Researcher: How does a binder grip a helical surface where charged side chains, which favor water, lie beside leucine and phenylalanine, which favor burial? That is the problem this site on fungal 3-hydroxyisobutyrate dehydrogenase poses for a nanobody.

The target sequence is: MGKRVLHCGVQGTGLSAKLANNYLLAINNIATAEAMNLGIRWGLEPKTLANIINVSTGRCWPSEVNNPVNGVVETAPAGRDYAGGFGISLMKKDLKLAIVAAEEAQAKLELGARAREVYEEAEQLESCKGRDFSVIYRFLGGKE

The starting nanobody is: EVQLVESGGGLVQAGGSLRLSCVASGIDFDLERVAWYRQPPGNERDWVATIQDKEKGDADSVKGRFTVSRDNAKNTLYLQMNSLEPEDTATYYCWDRFRSIWGQGTLVTVSS

Modelled complex:
């Protein structure tokens, strides 16, 4: 049981679902950071923007629960210098696993390679290393 | 027009060194948003190294061997490559993240 059993029968079903979810999570995390940064640079109030997104079709777990902008979600890591939470290196690892599994299944992940590169770059910067994966907002140059 | 021009590639024996340059022109360019990528023959491109703000990052595969640096007055990003290995053979690209533009690349070939 020490090997990665990502594609073995019935026992692999739960892992496959986790990898698919975490691929989606990886993309939504970057998109949420980009959307918040875009709207804030346009002059929108961060809490107002997040409230609009969270009642609209663009809502996702990153935008609602783990919002990357300090002060938007009081309990999110962004309010504590992105300490704790789900580490950026763990997100990168899950994304790499999802990409490999997708290649084996002959499923194209059009955004997969670019998202991997974003996490690879960010996790090597001191300001982002070791922090919650929502720190991508900082990586993008978002206003803090 | 914005351009990124890489230079300094060539053929080098394993264990050798090369210094790559990427000169940016065409706008008031913030080199803090430029990175080095490489594409090995027949493979997808890989991130190599980035300077952003006052910090640097590099890929594990080149850590300790490659050093990224910049000269903002010359709008130039550098990659010093030491202890080159055959697996470092690739076309090296400078990439502007903010504008999503690539240079034309410079080929580095490391022979054993």
């Amino acid at each position: 049981m020490g090997k990665r059993v990502l594609h073995c029968g019935v026992q692999g079903t739960g892992l496959s679902a986790k990898l698919a979810n975490n691929y989606l999570l990886a993309i939504n995390n970057i998109a949420t950071a980009e959307a918040m940064n875009l709207g804030i640079r346009w002059g929108l109030e961060p809490k107002t923007l997040a409230n609009i997104i969270n009642v609209s079709t663009g809502r996702c777990w990153p935008s609602e629960v783990n919002n990357p902008v300090n002060g938007v979600v009081e309990t999110a890591p962004a309010g504590r210098d992105y300490a704790g939470g789900f580490g950026i290196s763990l997100m990168k690892k899950d994304l790499k696993l999802a990409i490999v599994a997708a290649e084996e299944a002959q499923a194209k992940l059009e955004l997969g390679a670019r998202a991997r590169e974003v996490y690879e770059e960010a996790e090597q910067l001191e300001s982002c290393k070791g922090r919650d994966f929502s720190v991508i907002y900082r990586f993008l140059g978002g206003k803090e | 027009e914005v351009q990124l021009v890489e230079s300094g590639g060539g053929l080098v024996q394993a264990g050798g060194s090369l210094r790559l340059s990427c000169v940016a022109s065409g706008i008031d360019f913030d080199l803090e948003r430029v990175a080095w990528y490489r594409q090995p023959p027949g493979n997808e491109r890989d991130w190599v190294a980035t300077i952003q703000d006052k910090e640097k990052g590099d890929a594990d595969s080149v850590k300790g061997r490659f050093t990224v640096s910049r000269d903002n007055a010359k709008n130039t990003l550098y990659l010093q490559m030491n202890s080159l290995e055959p697996e470092d053979t690739a076309t090296y690209y400078c990439w502007d993240r903010f504008r999503s533009i690539w240079g034309q690349g410079t080929l580095v070939t490391v022979s054993s």

Modeller: All structures and binding outcomes here are computed, not measured. Numbering runs sequentially along each chain, without an antibody scheme. The binder's Tyr37 and Thr50 hydrogen-bond to the target's Glu121, while its Gln52 and Arg97 rest against the target's Phe139. Each design is compared with the baseline, the best one so far.

Researcher: The binder's Asp58, in CDR2, only grazes the target's Gln124. What does Asp58 to Tyr do?

Modeller: It comes out ahead in the prediction and becomes the baseline. Tyrosine also just grazes Gln124, and binder Lys63 now lies near the similarly charged target Lys129, so the contacts don't explain the gain.

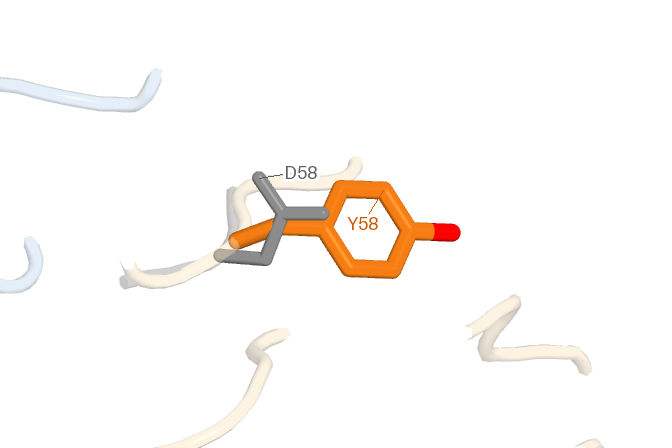
Asp58 to Tyr, with the old side chain gray and the new one orange; target residues, blue in close-ups, are too distant to appear. These views use one predicted model apiece and draw its polar contacts as dashes; a bond that most other predictions lack is treated as absent in the text.

Researcher: In CDR1, Arg33 hydrogen-bonds to the target backbone at Phe139 and Leu140. What about Arg33 to Trp?

Modeller: A large predicted loss, with no reliable placement of the binder. A rigid indole probably cannot reproduce the bonds made by arginine's long, flexible side chain.

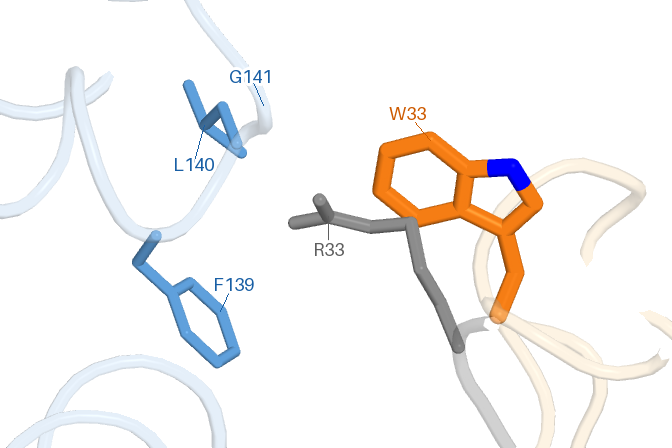
Arg33 to Trp, beside target Phe139, Leu140 and Gly141.

Researcher: Ala35 in CDR1 brushes target Glu121. Arg97 in CDR3 forms a salt bridge with that glutamate and lies against target Phe139, near target Arg114. Suppose Ala35 goes to Met and Arg97 to Gly?

Modeller: That design comes out far behind in the prediction. Its binding geometry is uncertain, and either crowding by methionine or the missing salt bridge could be responsible.

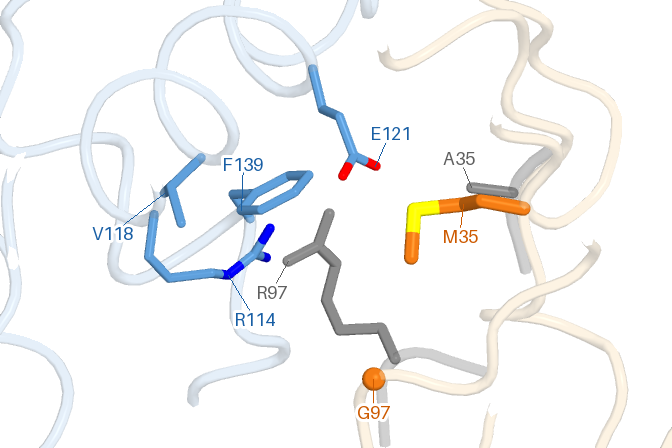
Ala35 to Met and Arg97 to Gly, laid onto the earlier pose, with target Arg114, Glu121 and Phe139.

Researcher: And Arg97 to Leu with Thr50 to Gly, changing the CDR2 residue that hydrogen-bonds to target Glu121?

Modeller: The predicted loss is large, and no dependable complex emerges. Both mutations remove a polar partner of Glu121, a plausible cause, though their effects can't be separated here.

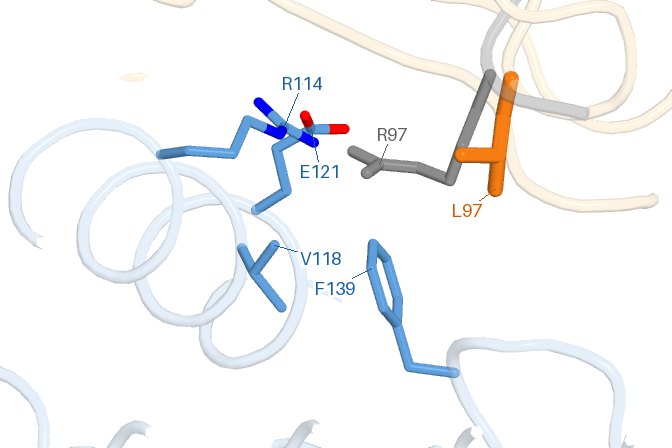
Arg97 to Leu, laid onto the earlier pose, with target Arg114, Glu121 and Phe139.

Researcher: Asp28 in CDR1 has no lasting contact with the target. How does Asp28 to Thr fare?

Modeller: It gives a predicted gain and joins Tyr58 in the baseline. Threonine makes no lasting contact either, and binder Arg33 loses its bond to target Phe139, leaving the gain unexplained.

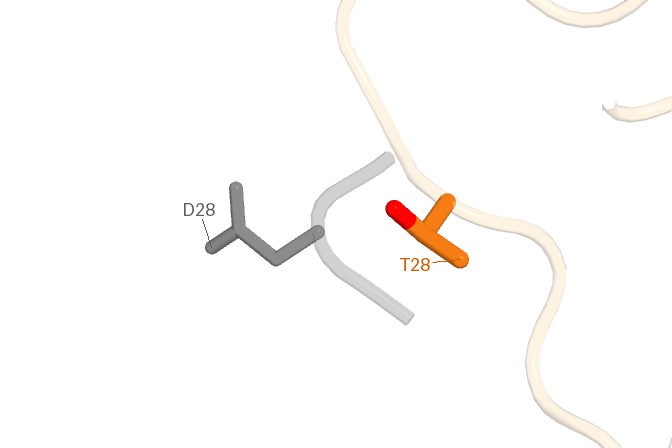
Asp28 to Thr, with no target residue near enough to draw.

Researcher: Lys56 in CDR2 skims target Gln124 and Leu125. What happens with Lys56 to Thr?

Modeller: The prediction is about level, so the baseline keeps lysine. Threonine skims the same residues, suggesting the charge matters little.

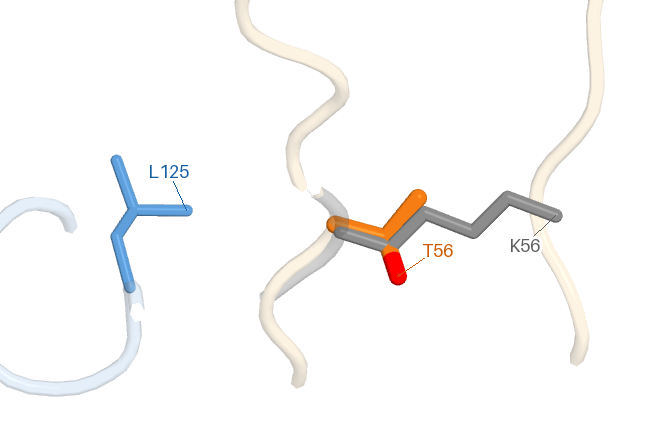
Lys56 to Thr, beside target Leu125.

Researcher: What about Asp30 to Asn, at another CDR1 position without a stable target contact?

Modeller: Essentially no predicted change, and Asp30 stays. The amide finds no regular partner either.

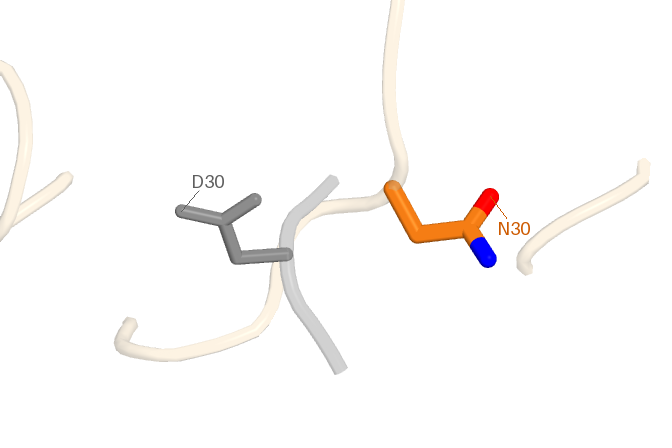
Asp30 to Asn, with no target residue within drawing range.

Researcher: Binder Arg33 now hydrogen-bonds only to target Leu140's backbone. How does Arg33 to Ile do?

Modeller: It falls far behind in the prediction, without a trustworthy pose. Isoleucine's side chain cannot donate a hydrogen bond, which may contribute.

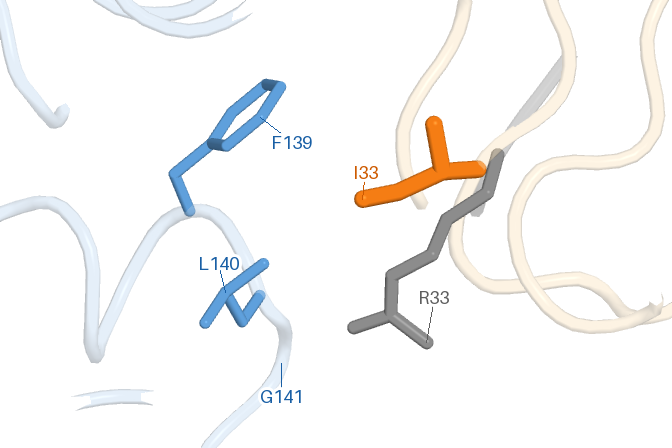
Arg33 to Ile, beside target Phe139, Leu140 and Gly141.

Researcher: And Thr50 to Ala alone, where the binder's hydroxyl bonds to target Glu121?

Modeller: A large predicted loss. Alanine has no persistent contact, and binder Trp47 stops packing against target Glu120. The hydroxyl probably both satisfies the carboxylate and steadies the neighboring packing.

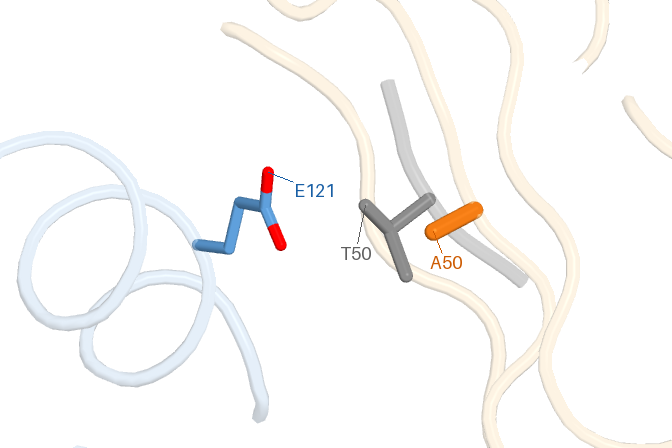
Thr50 to Ala, beside target Glu121.

Researcher: In this baseline, binder Arg97 lies against target Phe139 and near target Arg114. What does Arg97 to Tyr give?

Modeller: It comes out far behind in the prediction, with no settled binding arrangement. An aromatic ring apparently cannot replace arginine's flat, charged end, even with a like charge nearby.

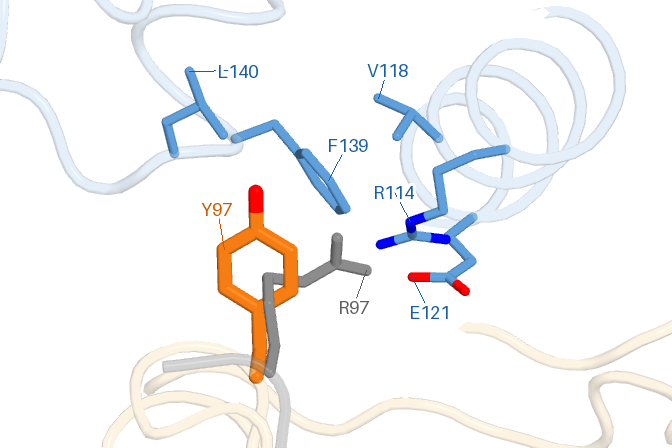
Arg97 to Tyr, with target Arg114, Val118, Glu121 and Phe139.

Researcher: Take Arg33 to His with Lys56 to Thr. The arginine bonds to target Leu140, and the lysine skims target Gln124 and Leu125.

Modeller: Together they bring a large predicted loss. Histidine holds no steady contact, while threonine keeps the light ones. Since Thr56 alone is neutral, His33 is the likely cause in this setting.

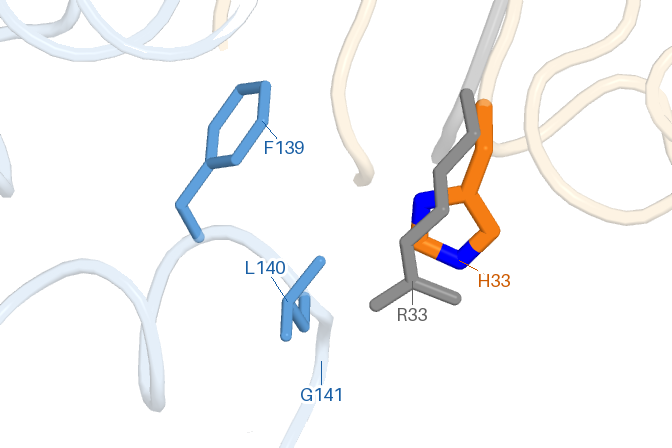
Arg33 to His, beside target Phe139, Leu140 and Gly141.

Researcher: Lys56 and Gly57 in CDR2 both lightly touch target Gln124 and Leu125. What of Lys56 to Arg with Gly57 to Glu?

Modeller: The pair lands far behind in the prediction and cannot be placed reliably. Glycine may allow a close approach or an unusual backbone bend, but neither mutation is isolated.

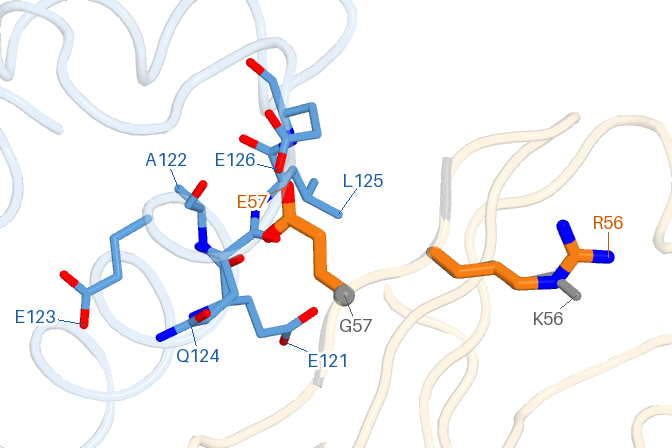
Lys56 to Arg and Gly57 to Glu, laid onto the earlier pose, with target Glu121 through Glu126.

Researcher: How about Ala35 to Tyr with Arg97 to Lys? The alanine brushes target Glu121, and the arginine covers target Phe139.

Modeller: The predicted loss is large, and the pose uncertain. Tyrosine may be too bulky, or lysine may lack arginine's flat packing surface, or both.

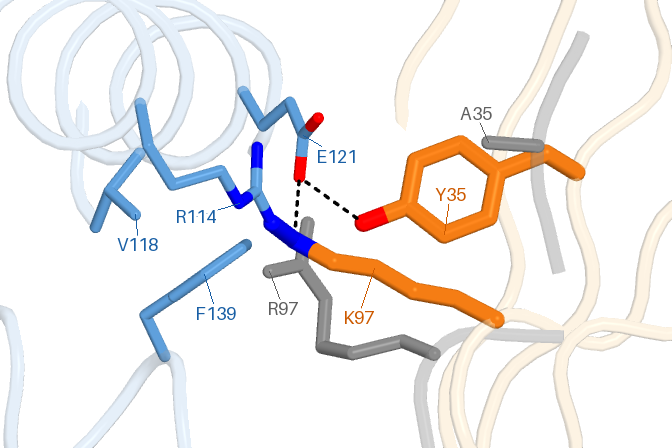
Ala35 to Tyr and Arg97 to Lys, with target Arg114, Glu121 and Phe139.

Researcher: And binder Gly57 to Lys by itself, at that light contact with target Gln124 and Leu125?

Modeller: Far behind in the prediction, with no convincing complex. Designs with either charge here lose, which points toward size or backbone shape as the constraint.

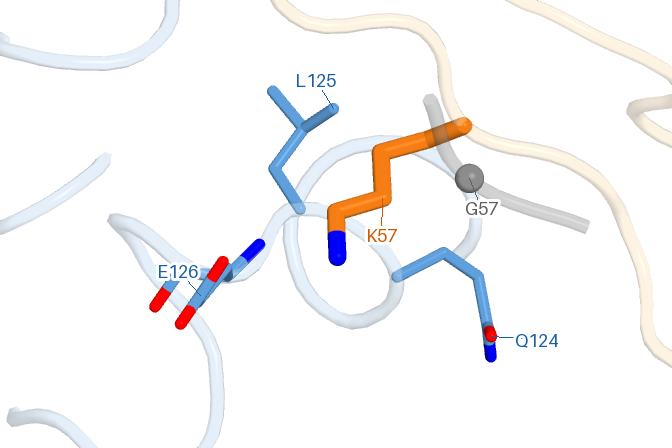
Gly57 to Lys, beside target Gln124, Leu125 and Glu126.

Researcher: Gln52 in CDR2 packs against target Leu125 and Phe139 and bonds to the latter's backbone, while binder Arg33 bonds to target Leu140. What about Arg33 to His with Gln52 to Lys?

Modeller: This design comes out ahead in the prediction, and both mutations enter the baseline. His33 now rests on Phe139, and Lys52 lies against Leu125 and Phe139. Both backbone bonds are gone, so packing by the ring and lysine's hydrocarbon stem may compensate. Given its earlier loss, His33 seems to depend on Lys52, though no design has Lys52 alone.

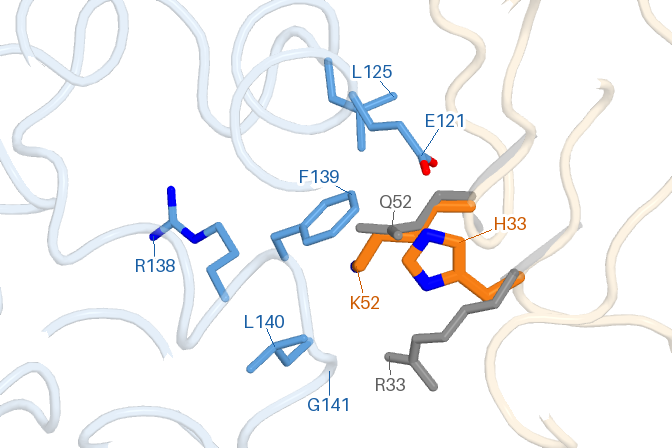
Arg33 to His and Gln52 to Lys, with target Leu125, Arg138, Phe139 and Leu140.

Researcher: Binder Gly57 grazes target Gln124 and Leu125, and binder Tyr58 grazes Gln124. What follows from Gly57 to Thr with Tyr58 to Phe?

Modeller: A large predicted loss, with the binder's position unresolved. That fits a need for glycine, although the missing tyrosine hydroxyl could also matter.

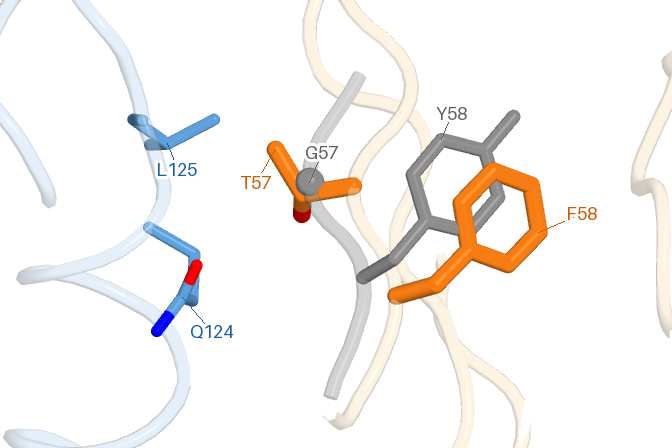
Gly57 to Thr and Tyr58 to Phe, beside target Gln124 and Leu125.

Researcher: And Ala35 to Thr, where the binder just reaches target Glu121?

Modeller: It comes out far behind in the prediction. Threonine still just reaches Glu121, but binder Tyr37 loses its packing against target Glu117 and Glu121, and binder Arg45 loses its salt bridge to Glu117. The branched side chain may nudge the surfaces apart.

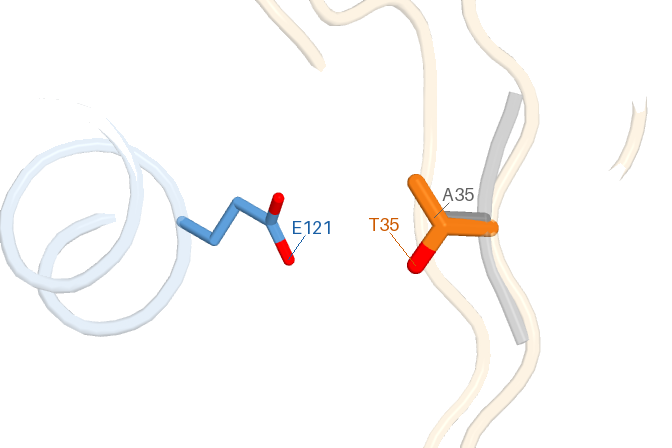
Ala35 to Thr, beside target Glu121.

Researcher: Which design is best overall?

Modeller: The one combining Asp28 to Thr, Arg33 to His, Gln52 to Lys and Asp58 to Tyr. It comes out far ahead of the start in the prediction, with a confidently modelled interface.

Its sequence is: EVQLVESGGGLVQAGGSLRLSCVASGITFDLEHVAWYRQPPGNERDWVATIKDKEKGYADSVKGRFTVSRDNAKNTLYLQMNSLEPEDTATYYCWDRFRSIWGQGTLVTVSS

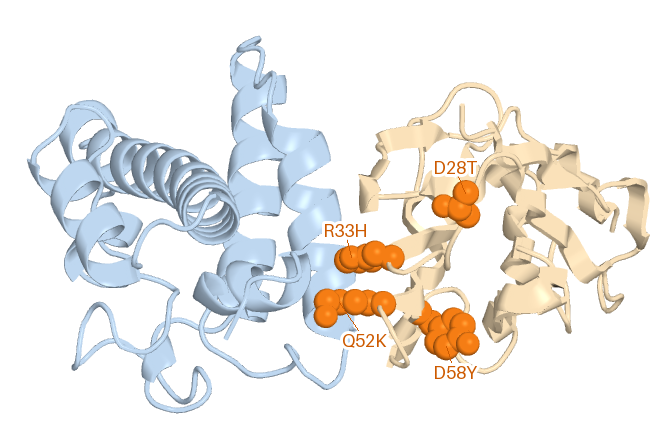
The final complex, with the target pale blue, the binder pale orange and the mutated side chains as orange spheres.

Researcher: What does this target want from a binder?

Modeller: The predictions favor polar partners around target Glu121: hydroxyls from binder Tyr37 and Thr50, and a salt bridge from Arg97. They also favor covering target Phe139 with Arg97 and the His33 and Lys52 pair, whose lysine reaches target Leu125 too.

Other modelled contacts come from binder residues never varied. Arg45 pairs with target Glu117, Trp47 lies across Glu120, Glu121 and Gln124, Trp95 meets Arg114, and Glu55 hydrogen-bonds to the target loop at Glu126 and Ser127.

On the binder, the predictions favor keeping Ala35 small and position 57 as glycine, and they prefer Thr28 and Tyr58 for unclear reasons. They argue against removing Thr50's hydroxyl, replacing Arg97, or putting Trp, Ile or His at position 33 while Gln52 remains.